Side-chain preferences of a nanobody designed against ribosomal protein uL30

The target was bacterial large ribosomal subunit protein uL30: MSEERRQDPVRKIRVQYYRSAIGRSKHQKRIIRSMGFTKLNQIIEQPDTPAIRGAIAKVPHLLRIVE

The starting binder was a nanobody, numbered sequentially rather than by an antibody scheme: QVQLVESGGGMVQPGGSLRLSCAASGFTISGDQMSWVRRAPGKGPEWVSTILVLIDLASYADSVKGRFTISRDNAKNTLYLQMNSLKPEDTALYYCARYTPTDGGRLDYHWGQGTQVTVSS

Computed backbone of the complex, before any changes:
């Protein structure tokens, strides 16, 4: 069994749900949910892909990249 | 109980097409991030495509953009990769992958055993 079976091939970025989606559109809430956030201020690793960066860019008032 | 089973690989000539399937069980793909990843001979894993299934948002590596299309059928709980205009450089073992966040904010990564694609004249 090689270590490669468990390696994630994609670099990760850390993303924070820093403002509540309460009162925001259904589409914005779905973006938050699609990225696995369940609590305000939660920080979750995400794969650094164009889809993920595009999703963050659609809701910059709710999500931010942190380091 | 989470399983991902890839199929649809084979040998094909340059310029040809293949459609890969990834049958998922033990979870419902409709709410997840799903990806295709490949490993060419002698190389490490390379990301190919990702779909955020809930919002139907897809992206591709520059090397496959315009030639490959990720899709899914939620009723069949199956992810697809349509590969057109195949090149010898696309020769690889192709895996589908599921990303799930953990309580600590790290991202778990699950994949199947893969399906071989060989592009050769």
């Amino acid at each position: 069994m090689s270590e490669e079976r468990r390696q994630d091939p994609v670099r990760k970025i850390r993303v924070q749900y820093y403002r509540s989606a309460i009162g925001r559109s259904k589409h914005q809430k779905r973006i938050i949910r699609s990225m696995g956030f369940t609590k305000l201020n939660q920080i979750i690793e995400q794969p650094d892909t164009p889809a993920i960066r595009g999703a963050i860019a659609k809701v910059p008032h709710l999500l931010r990249i942190v380091e | 109980q989470v399983q991902l089973v890839e199929s649809g690989g084979g040998m094909v000539q340059p310029g040809g097409s293949l459609r890969l399937s990834c049958a998922a069980s033990g979870f419902t793909i409709s709410g997840d991030q799903m990806s295709w990843v490949r490993r060419a001979p002698g190389k490490g894993p390379e990301w190919v495509s990702t779909i955020l299934v809930l919002i139907d948002l897809a992206s591709y590596a520059d090397s496959v953009k315009g030639r490959f299309t990720i899709s899914r059928d939620n009723a069949k709980n199956t992810l697809y990769l349509q590969m057109n205009s195949l090149k010898p450089e696309d020769t690889a073992l192709y895996y589908c992958a599921r990303y799930t966040p953990t309580d600590g904010g790290r991202l778990d990564y699950h994949w199947g055993q893969g399906t071989q694609v060989t592009v050769s004249s």

The site on the target comprised a helical surface (Arg30 to Met35 and Pro50 to Lys58), a strand (Gln42 to Pro47) and an N-terminal segment around Pro9. At the start, binder CDR2 lay against the helices, CDR3 followed the strand, and framework residues met the N-terminal segment. All structures and outcomes came from computational prediction, and real binding may differ. Each trial mutated the best design so far, called the parent.

In trial 1, Ala58→Ile and Pro101→Val raised predicted affinity and were carried forward. Valine lay against target Ile44 as proline had, and binder position 58 still only grazed target Ala51. The framework gained contact with target Gln7 and Pro9, while a salt bridge to target Glu4 and a hydrogen bond to target Asp8 were lost. These exchanges did not clearly explain the gain.

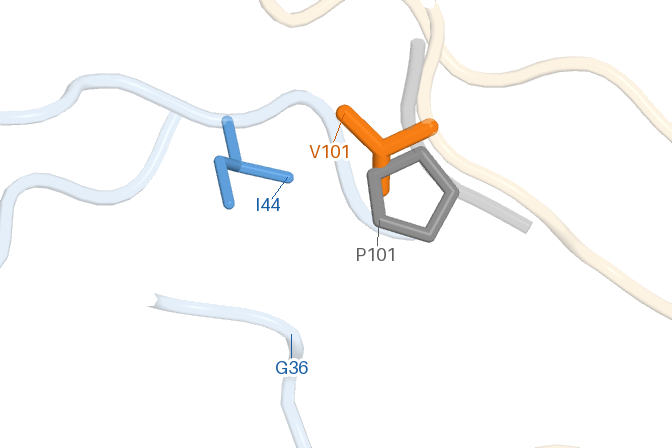
Pro101→Val is shown with the old side chain in gray, the new in orange, and target Gly36 and Ile44 in blue. In every panel, a dashed line is a polar contact in that particular model; some don't hold up in repeat predictions, and the text doesn't count them.

Ile55→Tyr and Leu57→Val, in trial 2, scored far below the parent. Isoleucine had rested on target Arg30, Ile31 and Ser34, and leucine on target Ala51 and Ala55. The mutant could not be placed reliably, so crowding by the tyrosine ring remained a conjecture.

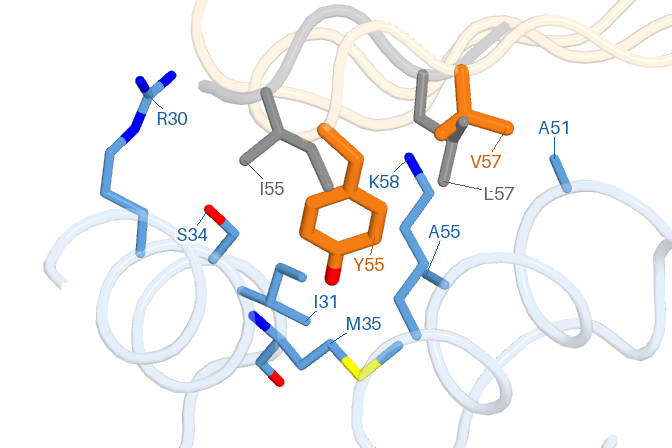
Ile55→Tyr and Leu57→Val are shown with target Arg30, Ile31, Ala51 and Ala55.

Trial 3 combined Ile55→Leu, Gly105→Asn and Arg106→Gly, and predicted affinity fell sharply. Leucine kept the isoleucine's partners, and asparagine added a hydrogen bond to target Gln42. However, binder position 106 nearly lost touch with target Glu45, and CDR2 gave up some packing on target Arg33 and Ala51, losses that may have outweighed the new bond.

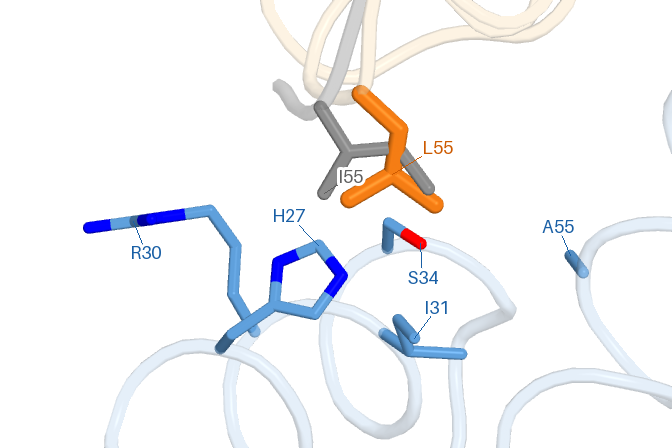
Ile55→Leu is shown beside target Arg30, Ile31 and Ser34.

Leu57→Glu and Asp108→Arg left predicted binding about level in trial 4, and the parent stayed. Glutamate traded packing on target Ala55 for a salt bridge to target Lys58, perhaps an even exchange. Neither residue at binder position 108 engaged the target steadily.

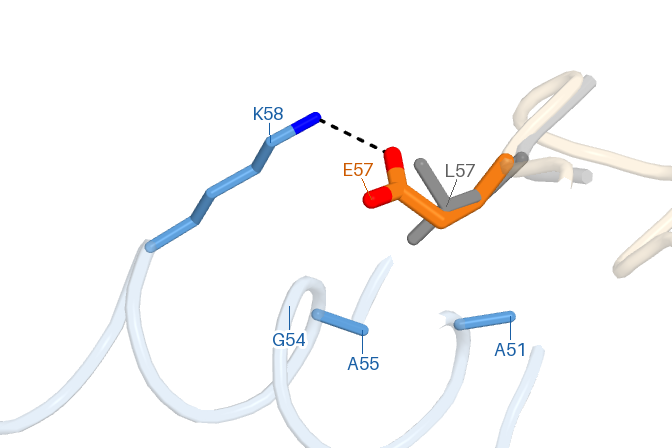
Leu57→Glu is shown near target Ala51, Ala55 and Lys58.

In trial 5, Leu54→Asp and Leu107→Ile were predicted to weaken binding. Aspartate formed salt bridges with target Arg30 and Arg33, replacing the leucine's packing on both and on target Ser34. Isoleucine kept the backbone bond to target Glu45 but lost target Lys12. Charged groups are costly to strip of water, so the bridges may not have repaid the lost packing.

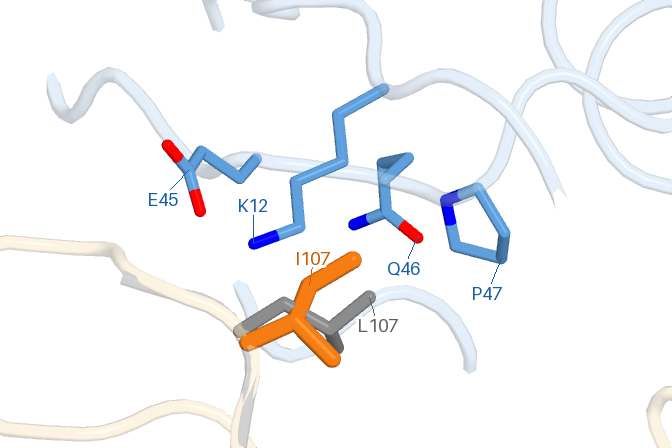
Leu107→Ile is shown with target Lys12, Glu45, Gln46 and Pro47.

Trial 6, with Val101→Trp and Tyr109→Leu, scored about the same as the parent and was not kept. Tryptophan reached beyond target Ile44 to Met35, Gly36 and Gln46 and hydrogen-bonded to the target Glu45 backbone. Leucine largely surrendered the tyrosine's contact with target Pro9, so a gain and a loss may have cancelled.

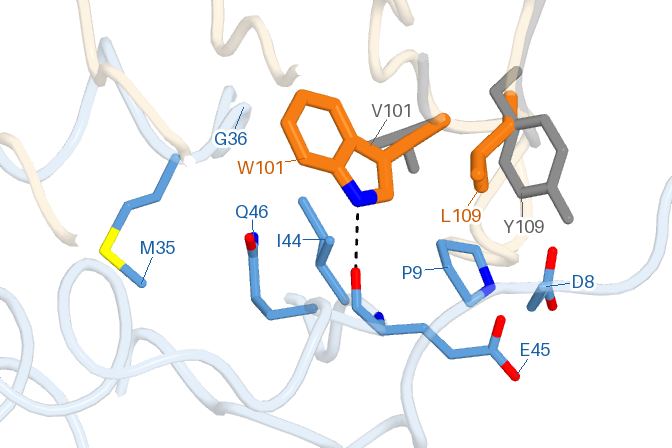
Val101→Trp and Tyr109→Leu are shown with target Pro9, Met35, Ile44 and Glu45.

Leu54→Asp, Arg106→Thr and Asp108→Ile made the design in trial 7 less likely to bind, by the model. Aspartate bridged only to target Arg33, threonine scarcely reached target Glu45, and binder position 108 remained unengaged. Both designs carrying Asp54 had declined, suggesting a preference for nonpolar packing there, although neither isolated the mutation.

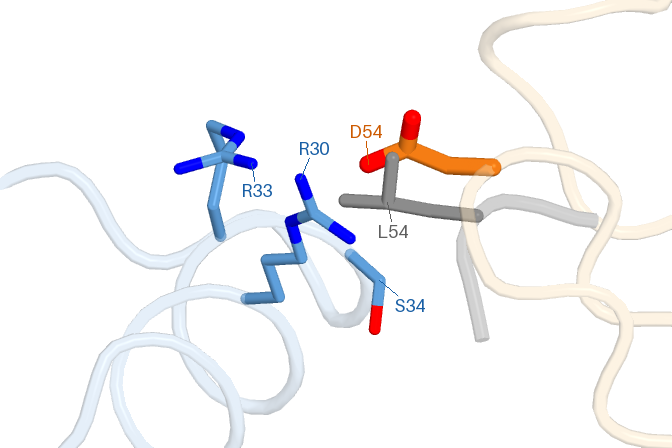
Leu54→Asp is shown beside target Arg30, Arg33 and Ser34.

With Ser59→Trp and Gly105→Arg in trial 8, predicted affinity fell. Tryptophan reached target Gly54 and Ala55 but lost the serine's contact with target Pro50 and its hydrogen bond to the target Ala51 backbone. Arginine preserved the backbone pairing with target Glu45. Framework contacts with target Gln7 and Pro9 also thinned, possibly because the added bulk shifted the binder.

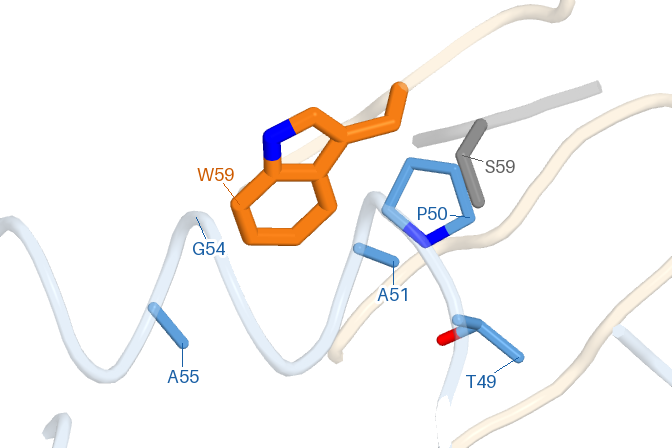
Ser59→Trp is shown with target Pro50, Ala51, Gly54 and Ala55.

Trial 9 introduced Leu52→Ile and Tyr109→Arg, with predicted affinity essentially unchanged and the parent retained. The binder's new isoleucine still met target Ile52 and added target Ala51. Arginine exchanged packing on target Pro9 for a salt bridge to target Asp8, another charge pair with no evident net benefit.

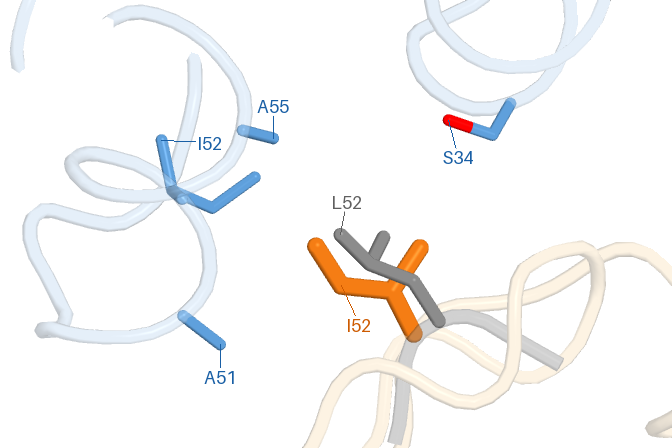
Binder Leu52→Ile is shown near target Ser34, Ala51 and Ile52.

In trial 10, Leu57→Arg and Tyr99→Val were predicted to strengthen binding, giving a new parent. Valine touched target Pro47 as tyrosine had. Arginine left target Ala51 but extended along target Gly54, Ala55 and Lys58. Packing by its long aliphatic stem may have outweighed repulsion from the lysine, though the two mutations were not tested apart.

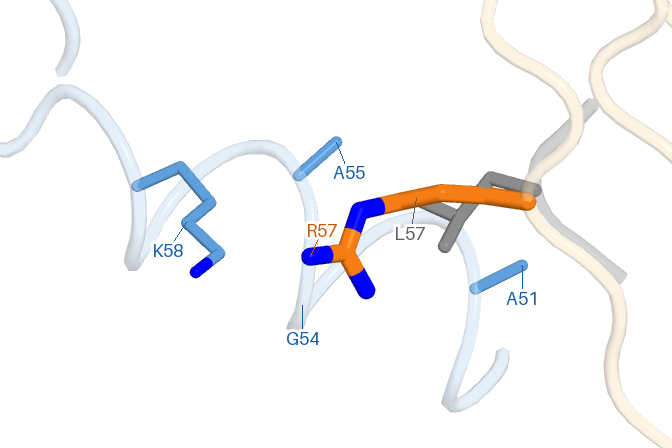
Leu57→Arg is shown with target Gly54, Ala55 and Lys58.

Val99→Tyr, Asp103→Pro and Leu107→Gly, in trial 11, scored above that parent and were all kept. The restored tyrosine now lay along target Glu45 to Pro47 and hydrogen-bonded to the Glu45 backbone. Binder position 103, previously unengaged, bonded through its backbone to target Gln42. Glycine lost the leucine's packing but kept its backbone bond to target Glu45 and added one to target Lys12. Removing the leucine plausibly made room for tyrosine, while proline may have stiffened the loop.

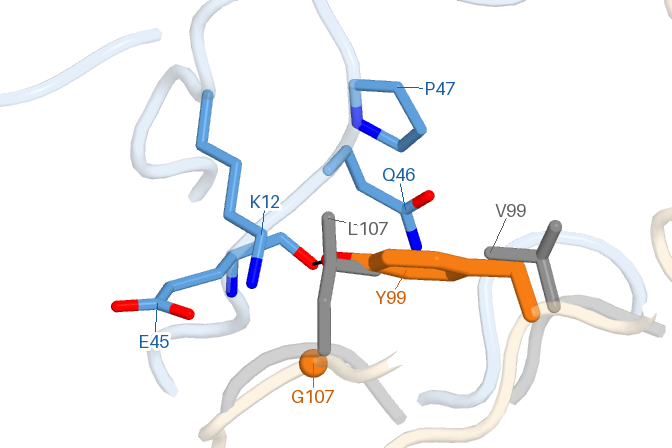
Leu107→Gly and Val99→Tyr are shown with target Lys12, Glu45, Gln46 and Pro47.

Trial 12 paired Val101→Phe with Tyr109→Ile and was predicted to diminish binding greatly. Phenylalanine added target Gly36 and Gln46, but isoleucine met target Asp8 in place of Pro9 and Pro47. Backbone bonds to target Arg30 and Gln42 also disappeared, suggesting a disturbance beyond the mutated positions.

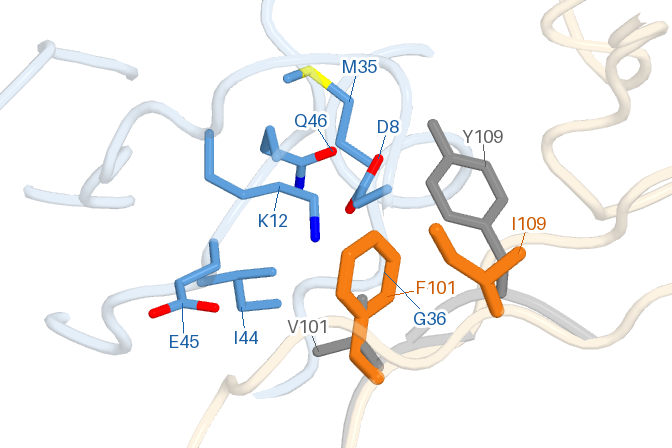
Val101→Phe and Tyr109→Ile are shown with target Asp8, Gly36, Ile44 and Gln46.

After Ser59→Thr and Gly105→Tyr in trial 13, predicted affinity fell steeply. Threonine reproduced the serine's contacts, whereas tyrosine lost the glycine's backbone pairing with target Glu45. The bonds to target Arg30 and Gln42 went too. Displacement of CDR3 from the strand seemed the likelier cause.

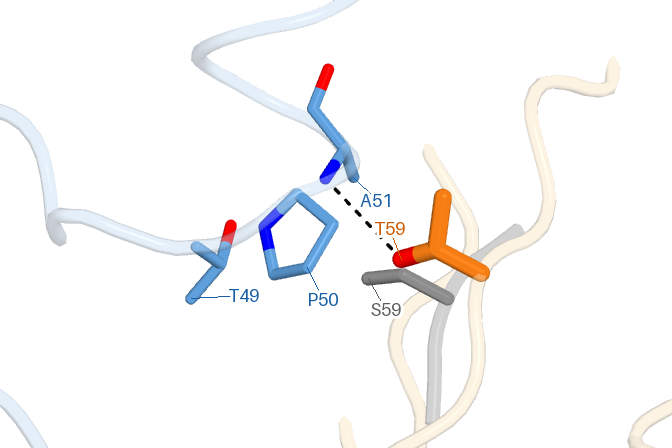
Ser59→Thr is shown beside target Thr49, Pro50 and Ala51.

Trial 14, carrying Ile55→Met, Arg57→Tyr and Gly105→Met, scored below the parent. Binder Met55 lost target Ser34, and tyrosine gained a hydrogen bond to target His27 while leaving target Ala51 and Gly54. Binder Met105 made no lasting contact and the bond to target Gln42 lapsed, again suggesting a loosened CDR3.

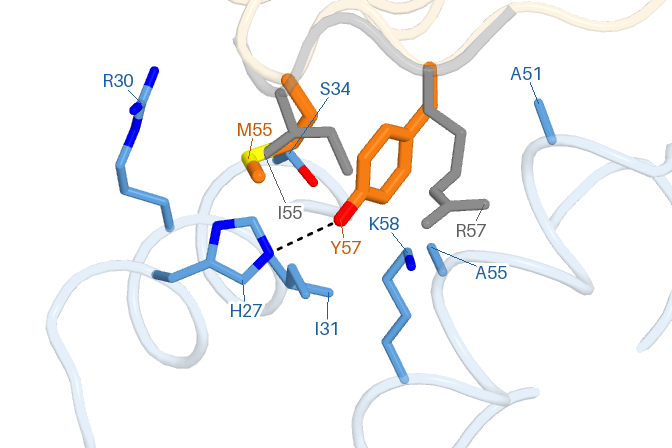
Arg57→Tyr and Ile55→Met are shown with target His27, Arg30, Ala55 and Lys58.

The reversions Arg57→Leu and Val101→Pro lowered predicted affinity in trial 15. Both positions kept their partners, yet CDR3 lost backbone hydrogen bonds to target Lys12, Gln42 and Glu45. Proline restricts backbone geometry, and at position 101 it may have held the loop in a less suitable shape.

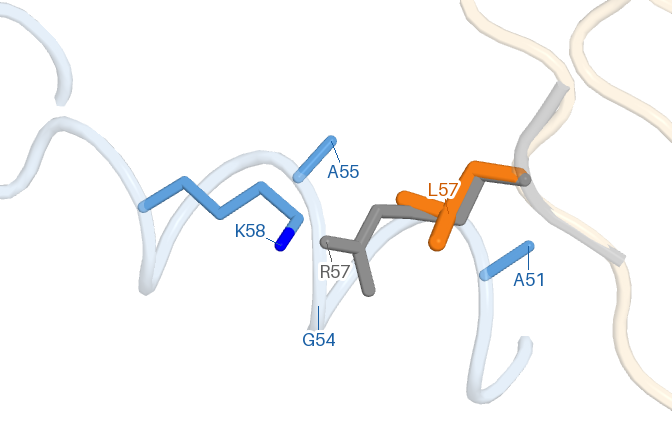
Arg57→Leu is shown near target Ala51, Gly54, Ala55 and Lys58.

In trial 16, Gln33→Pro and Tyr99→Leu made binding much less likely, by the model. Both new side chains still touched the target, including Pro47. Neither could supply the hydrogen bonds that glutamine had made to target Gln46 and tyrosine to the target Glu45 backbone, which probably contributed to the decline.

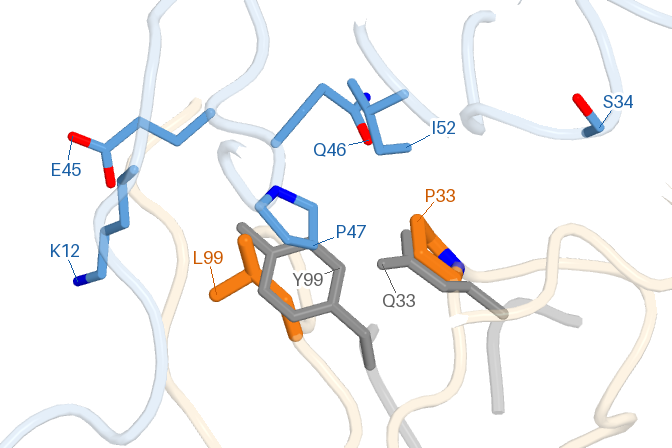
Tyr99→Leu and Gln33→Pro are shown with target Glu45, Gln46 and Pro47.

Leu52→Thr and Arg57→Tyr scored far below the parent in trial 17. The smaller, more polar threonine lost target Ile52 and only brushed target Ala51, and neighboring CDR2 residues loosened their hold on target Arg30. Tyrosine kept the arginine's partners and added target Ile31, so lost hydrophobic packing at binder position 52 was a plausible cause.

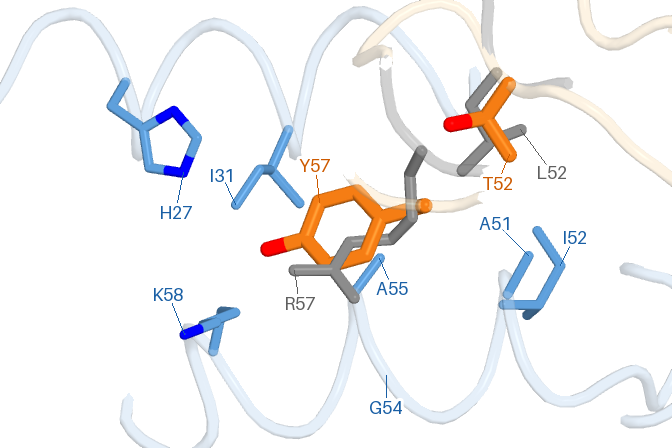
Arg57→Tyr and Leu52→Thr are shown with target Ile31, Ala51, Ile52 and Lys58.

The best design came from trial 11 and scored far above the start, differing from it by Leu57→Arg, Ala58→Ile, Pro101→Val, Asp103→Pro and Leu107→Gly: QVQLVESGGGMVQPGGSLRLSCAASGFTISGDQMSWVRRAPGKGPEWVSTILVLIDRISYADSVKGRFTISRDNAKNTLYLQMNSLKPEDTALYYCARYTVTPGGRGDYHWGQGTQVTVSS

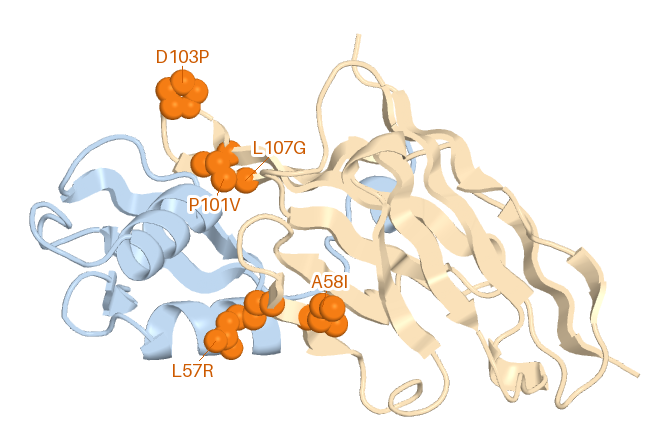
The final complex is shown with the target in pale blue, the binder in pale orange and the changed side chains as orange spheres.

Because mutations always came in groups, preferences at single positions remained inferences. Against the target helices, the predictions favored aliphatic side chains at binder Leu52, Leu54 and Ile55, a long side chain such as Arg57, and the small, hydrogen-bonding Ser59. Along the target strand, they favored hydrogen bonds from binder Gln33 and Tyr99, with Val101, Pro103, Gly105 and Gly107 forming a loop whose backbone bonded to the target. Binder Tyr109 and the nonpolar framework residues covered the region around target Pro9.

The predictions disfavored designs with polar replacements at binder positions 52 or 54, aromatic rings at 55, 57 or 59, or any tested replacement of Gly105. No design with a new salt bridge outscored its parent. What they favored overall was close aliphatic packing on the helices together with a CDR3 backbone hydrogen-bonded along the strand.